Target, a bacterial cupin type-2 domain-containing protein: MATALLCAGAGCARDSVLERASLGTHAVAGGKAVTRVEVQRLTLPPGFKAGPHTHPGPVVCYVTEGRILFQVKGQPARYYTAGQTIFEPASTPIERFDNDSSSAPATFIATYLLGDQDTELLHRLQ

Starting binder, a nanobody: QVQLQESGGGLVQAGGSLRLSCTYSGQTNWIYAMGWFRQAPGKERETVATIRFYDGSTQYADAVKGRFTISRDNAKDTVYLEMNSLKPEDTAVYYCASFDFIRRPGKPSNWGQGTQVTVSS

The site comprised target strand residues Arg36, Glu38, Gln40, Leu42 and Thr43 and two loop regions, around Phe48 to His53 and Thr119 to Gln126. The binder approached through Gln27, Asn29 and Trp30 in CDR1, Tyr54 in CDR2, and Asp100 to Pro105 in CDR3. Numbering runs sequentially along each chain rather than following an antibody scheme.

All structures and effects of mutation were inferred by computation, and none was measured. Each variant was compared with the parent sequence, the best design up to that point.

## Variant 1: Tyr54→Asn

When Tyr54→Asn was introduced into CDR2, the predicted complex was weaker. The tyrosine had rested against target Thr43, and the variant could not be placed reliably. A short amide probably could not replace the ring's broad contact surface.

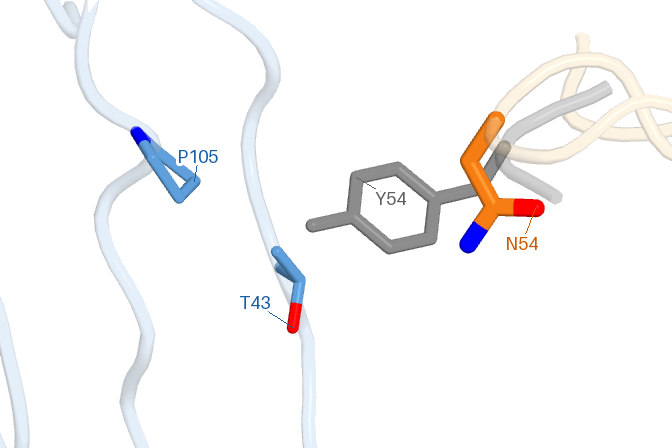
Tyr54→Asn near target Thr43 and Pro105, with the old side chain gray, the new one orange and target residues blue. Dashes in these pictures mark polar contacts in a single prediction; the text goes by what most predictions agree on, which may be fewer bonds.

## Variant 2: Ile102→Gly

In the Ile102→Gly variant, the binder's modelled hold on the target was about the same. This CDR3 isoleucine had touched target Glu120, Leu122 and Arg124 while its backbone hydrogen-bonded to that of Leu121. The new pose was uncertain, but the side chain appeared dispensable, perhaps because a backbone bond needs none. The mutation was not retained.

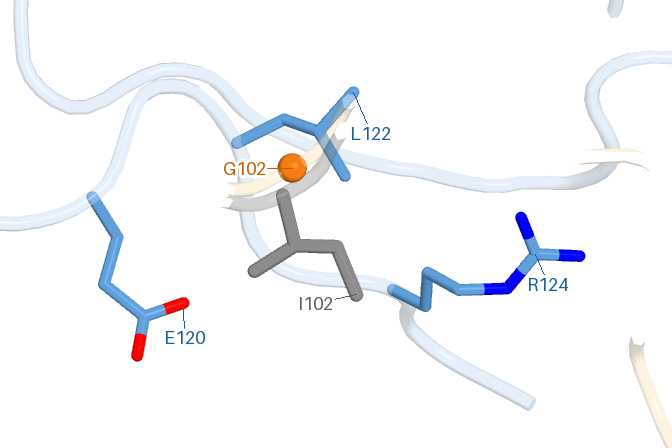
Ile102→Gly beside target Glu120, Leu122 and Arg124.

## Variant 3: Tyr54→Ser

Tyr54→Ser was expected to weaken the complex. No dependable pose emerged. Serine keeps a hydroxyl but, like asparagine, lacks the ring, suggesting that the contact with target Thr43 depended on size and shape more than polarity.

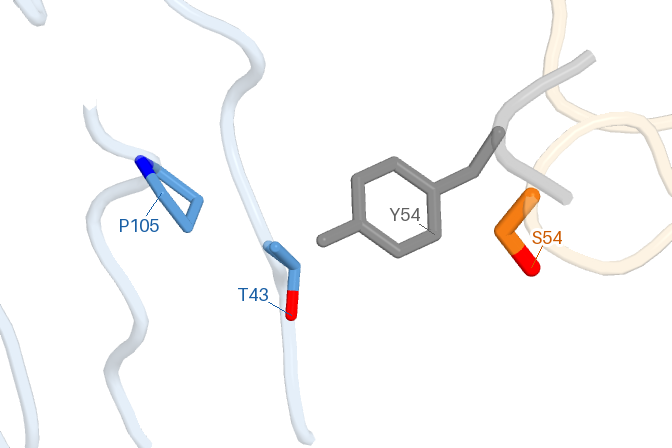
Tyr54→Ser near target Thr43 and Pro105.

## Variant 4: Arg104→His

With Arg104→His in CDR3, the binder's predicted affinity fell. The arginine had lain against target Arg36 despite their like charges, and histidine's placement was unresolved. Easing that repulsion might have seemed helpful, but arginines can stack, and a shorter, mostly neutral side chain may have sacrificed that contact and any attraction to nearby acidic residues.

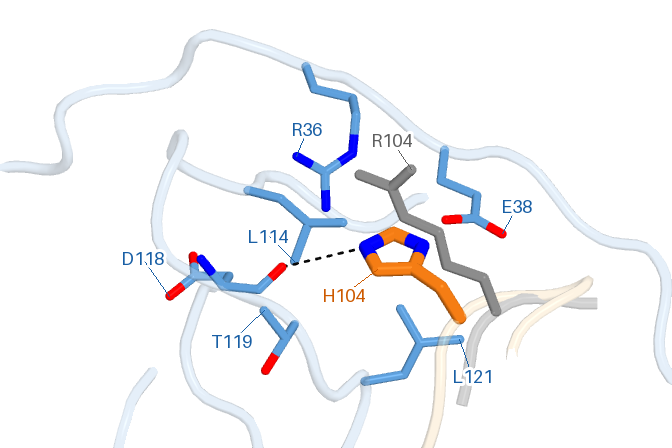
Arg104→His among target residues including Arg36, Glu38 and Asp118.

## Variant 5: Asn29→Val

Due to Asn29→Val, the computed interaction was undermined. This CDR1 asparagine had hydrogen-bonded to the backbone of target Lys49 and Ala50. The variant had no clear binding geometry, but valine's side chain cannot make such bonds, a likely source of the loss.

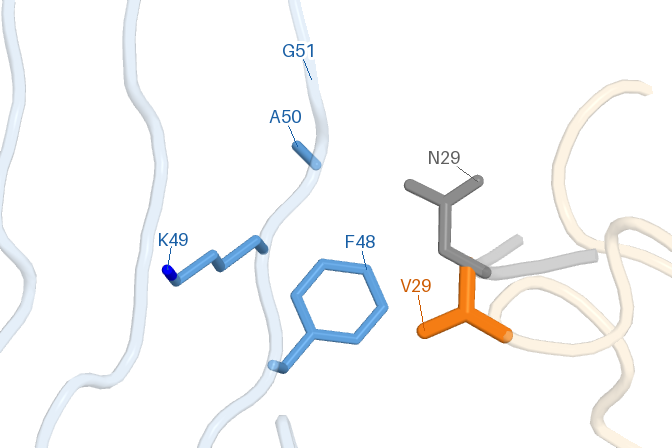
Asn29→Val beside target Phe48, Lys49, Ala50 and Gly51.

## Variant 6: Trp30→His

Modelling suggested that Trp30→His hindered recognition of the target. The CDR1 indole had nestled against target Phe48, Ala50 and Leu122 and hydrogen-bonded to the Ala50 backbone. Histidine, whose position remained uncertain, can also donate a hydrogen bond but probably covered too little of this nonpolar patch.

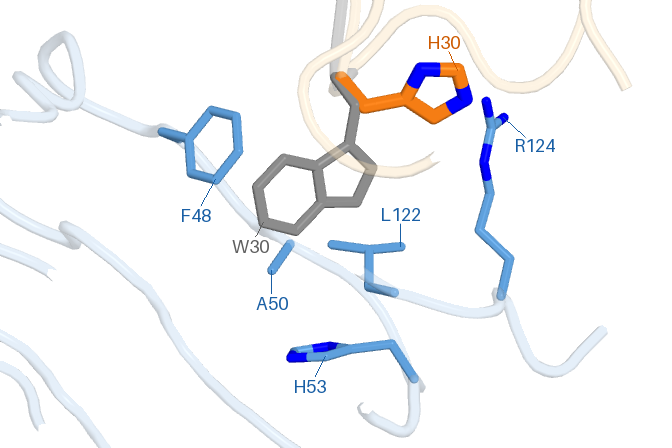
Trp30→His, laid onto the earlier design's pose, near target Phe48, Ala50 and Leu122.

## Variant 7: Ile102→Thr

When Ile102→Thr was introduced, the modelled complex was weaker. No reliable pose showed what replaced isoleucine's contacts. Since glycine had been tolerated, lost bulk was an unlikely cause; threonine may instead have put a poorly satisfied hydroxyl against target Leu122.

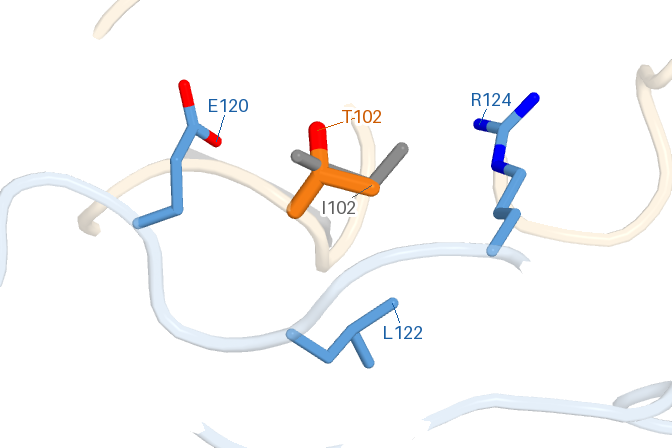
Ile102→Thr beside target Glu120, Leu122 and Arg124.

## Variant 8: Gln27→Arg, Phe101→Arg, Arg104→Ile

In the variant combining Gln27→Arg, Phe101→Arg and Arg104→Ile, the predicted hold was weaker. Gln27 had hydrogen-bonded to target Arg124, Phe101 had sat among Leu42, Tyr112, Leu121 and Leu122, and Arg104 had met Arg36. Positive charges beside an arginine and within a hydrophobic cluster were plausible liabilities, but the pose was unresolved and no single mutation could be blamed.

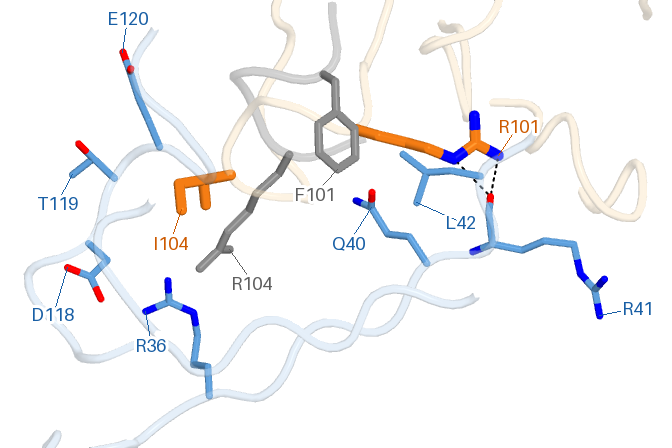
Phe101→Arg and Arg104→Ile, with target residues including Arg36, Gln40 and Leu42.

## Variant 9: Ala33→Gly, Ile102→Gly, Arg103→Ser

Together, Ala33→Gly, Ile102→Gly and Arg103→Ser were expected to strengthen the complex. Position 33 in CDR1 made no lasting target contact before or after. Gly102 kept the backbone bond to target Leu121, while Ser103 replaced a salt bridge to Glu120 with a hydrogen bond.

CDR1 contacts shifted as well: Asn29 and Trp30 engaged target Arg124, Gln27 lost its hydrogen bonds to it, and Trp30 left Phe48. A less bulky CDR3 may have let the loops settle differently, although credit could not be apportioned. This became the parent sequence.

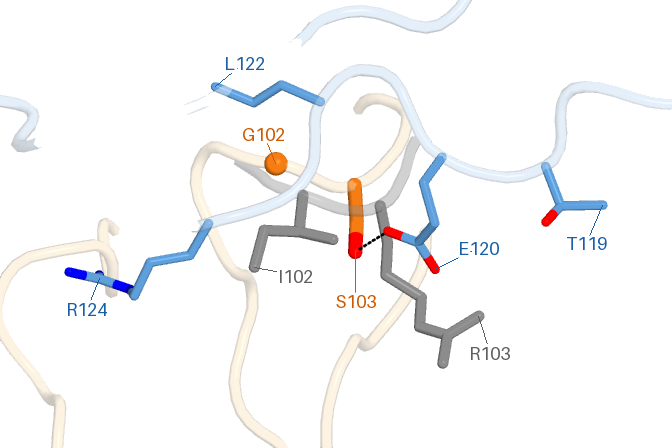
Ile102→Gly and Arg103→Ser beside target Thr119, Glu120, Leu122 and Arg124.

## Variant 10: Trp30→Phe

With Trp30→Phe, the binder's computed affinity fell. Tryptophan had contacted target Leu122 and Arg124 while bonding to the Ala50 backbone. The variant's pose was doubtful, but phenylalanine is smaller and has no ring NH, so aromatic character alone seemed insufficient.

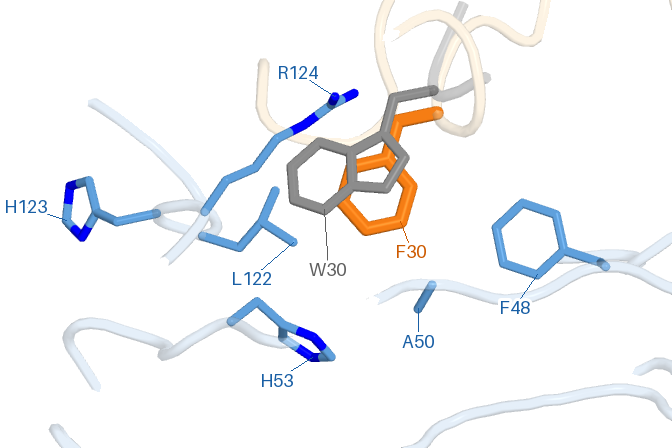
Trp30→Phe among target residues including Ala50, Leu122 and Arg124.

## Variant 11: Asn29→Gln, Arg52→Asn, Arg104→Ser

Due to Asn29→Gln, Arg52→Asn and Arg104→Ser, the predicted interaction was severely undermined. Asn29 had bridged the target's Lys49 backbone and Arg124, Arg104 had by now formed a salt bridge with Glu38, and Arg52 in CDR2 had no persistent contact. No pose could be trusted. An overlong amide or the missing charge at 104 could have contributed, but the effects were inseparable.

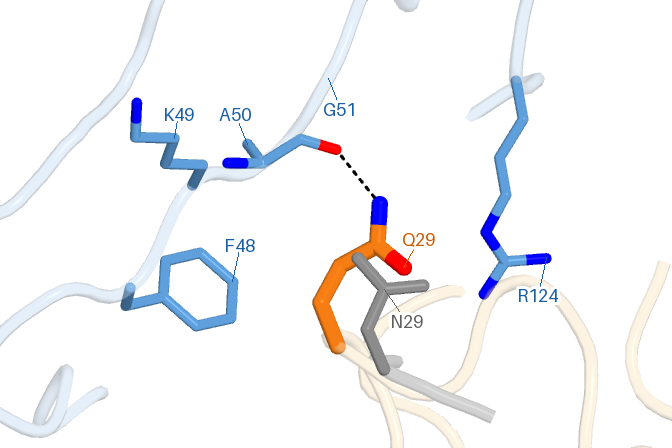
Asn29→Gln near target residues including Lys49, Ala50 and Arg124.

## Variant 12: Gly102→Ala

Modelling suggested that Gly102→Ala enhanced recognition of the target. The backbone bond to target Leu121 persisted, and the new methyl group met Leu122. Binder Trp30 also gained contact with His123, and Phe101 with Phe48. Alanine plausibly restored some nonpolar contact and restrained the loop without isoleucine's bulk or threonine's hydroxyl. The variant became the parent sequence.

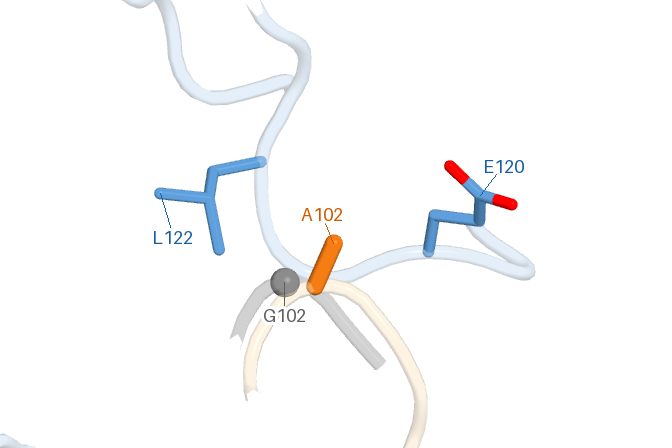
Gly102→Ala beside target Glu120 and Leu122.

## Variant 13: Trp30→Phe

When Trp30→Phe was introduced into this new parent sequence, the predicted complex was much weaker. The indole had now spanned target His53, Leu122, His123 and Arg124, still bonded to the Ala50 backbone. Phenylalanine again gave no clear pose, and the larger penalty was consistent with a more extensively engaged tryptophan.

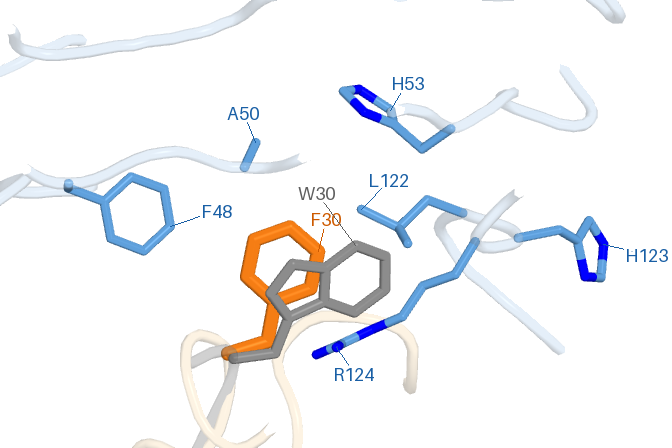
Trp30→Phe among target Phe48, Ala50, His53, Leu122, His123 and Arg124.

## Variant 14: Tyr54→Leu, Ala102→Val, Ser103→Ala

In the variant carrying Tyr54→Leu, Ala102→Val and Ser103→Ala, the modelled hold was far weaker. The mutations removed the ring at target Thr43, added branching beside Leu122, and deleted a hydroxyl from a residue that only grazed Glu120 and Leu121. With the pose undetermined, their separate costs were unknown.

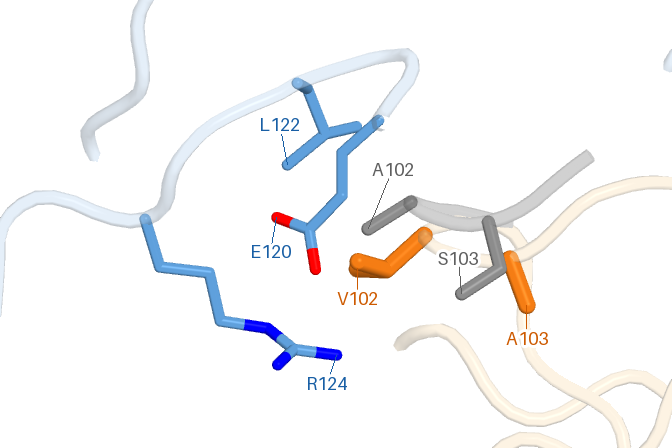
Ala102→Val and Ser103→Ala beside target Glu120, Leu122 and Arg124.

## Variant 15: Ser103→Ala

Ser103→Ala alone was expected to weaken the complex greatly. The variant could not be positioned reliably, and serine's faint contacts with target Glu120 and Leu121 did not explain so large a loss. Its hydroxyl may have supported the loop's shape or suited the acidic surroundings. This mutation could have accounted for the preceding result, leaving leucine at 54 and valine at 102 unjudged.

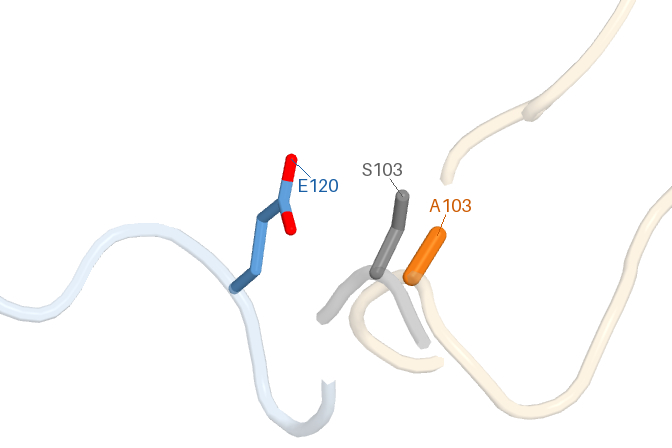
Ser103→Ala beside target Glu120.

## Variant 16: Pro105→Ser

With Pro105→Ser in CDR3, the binder's predicted affinity fell sharply. Proline had leaned on target Gln40, whereas serine found no stable partner. Binder Asn29 lost its bond to Arg124, and Trp30 traded His53 and His123 for Phe48 and Ala50. A salt bridge gained between binder Asp100 and Arg124 did not compensate. These distant shifts suggested that proline's rigid ring had helped set the whole binding geometry.

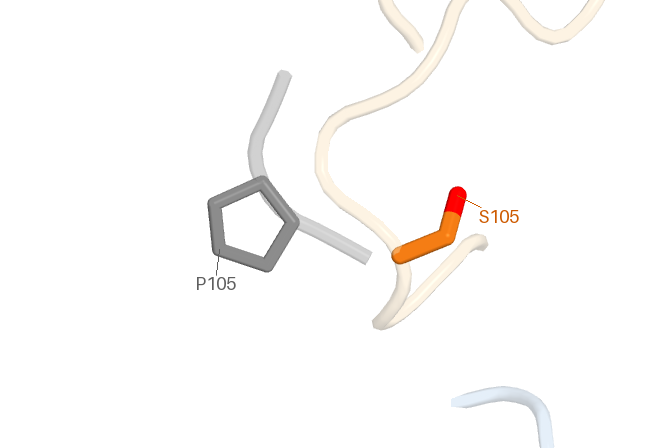
Pro105→Ser, with the old binder laid onto the new pose and no target residue close enough to be drawn.

## Variant 17: Phe101→Ile

Due to Phe101→Ile, the computed interaction was greatly reinforced. Phenylalanine had touched target Leu42, Phe48 and Leu122; isoleucine kept only Leu122, while binder Asn29 gained a hydrogen bond to the Ala50 backbone. Direct contacts at 101 therefore did not explain the gain. A more compact hydrophobic side chain may have let CDR1 seat better. This became the parent sequence.

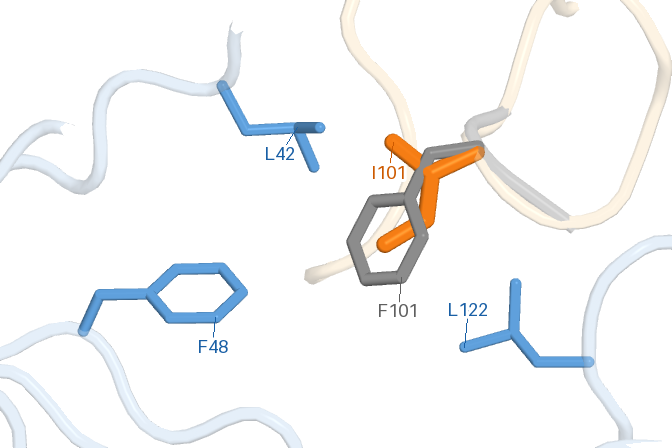
Phe101→Ile beside target Leu42, Phe48 and Leu122.

## Variant 18: Gln27→Asn, Asn29→Phe, Ser103→Leu

Modelling suggested that Gln27→Asn, Asn29→Phe and Ser103→Leu together badly hindered recognition. Gln27 had lain along target Arg124, again bonded through its backbone; Asn29 had linked Lys49, Ala50 and Arg124; and Ser103 had brushed Leu121. No credible pose resulted. Losing the polar groups at 29 and 103 echoed earlier losses, though neither was isolated here.

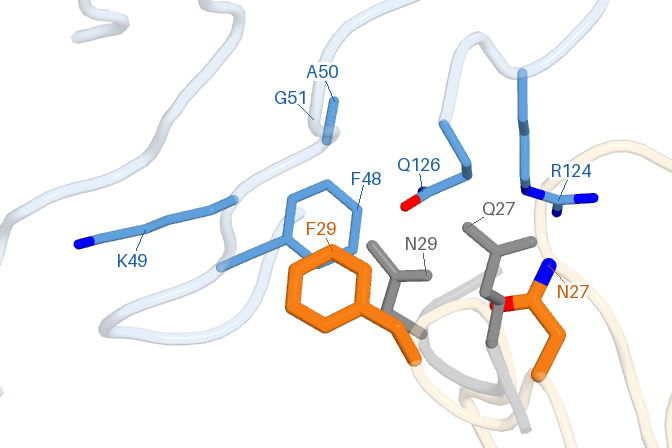
Asn29→Phe and Gln27→Asn near target residues including Lys49, Ala50, Arg124 and Gln126.

## What the target wanted from a binder

The best design was variant 17: QVQLQESGGGLVQAGGSLRLSCTYSGQTNWIYGMGWFRQAPGKERETVATIRFYDGSTQYADAVKGRFTISRDNAKDTVYLEMNSLKPEDTAVYYCASFDIASRPGKPSNWGQGTQVTVSS

It differed from the start by Ala33→Gly, Phe101→Ile, Ile102→Ala and Arg103→Ser. Its interface was modelled with confidence, and its predicted binding was far better.

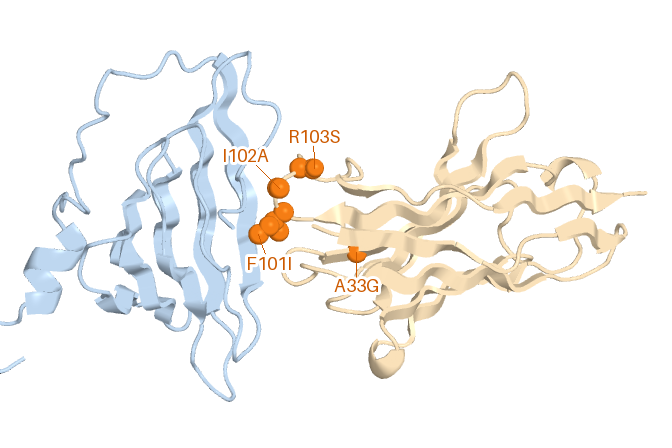
The whole final complex, with the target pale blue, the binder pale orange and side chains that differ from the start as orange spheres.

In CDR1, the predictions favored a short amide at 29, hydrogen-bonding to the target's Lys49–Ala50 backbone and Arg124, and tryptophan at 30, combining a broad surface with a bond to Ala50. Gln27 also lay against Arg124 but was never varied alone, nor was position 33. In CDR2, tyrosine at 54 was preferred against target Thr43.

In CDR3, they favored compact hydrophobic residues against target Leu122: isoleucine at 101 and alanine at 102, whose backbone paired with Leu121. Serine suited 103 despite its slight contact, arginine suited 104, where it reached target Glu38 even with Arg36 alongside, and proline suited 105, against Gln40.

The changes to avoid, by these predictions, were smaller rings at 30, small polar residues at 54, threonine at 102, histidine at 104, and loss of the Asn29 amide, the Ser103 hydroxyl or the Pro105 ring. Overall, the favored binder kept its CDR1 anchors and presented a trimmed CDR3 to the target's Glu120–Arg124 segment.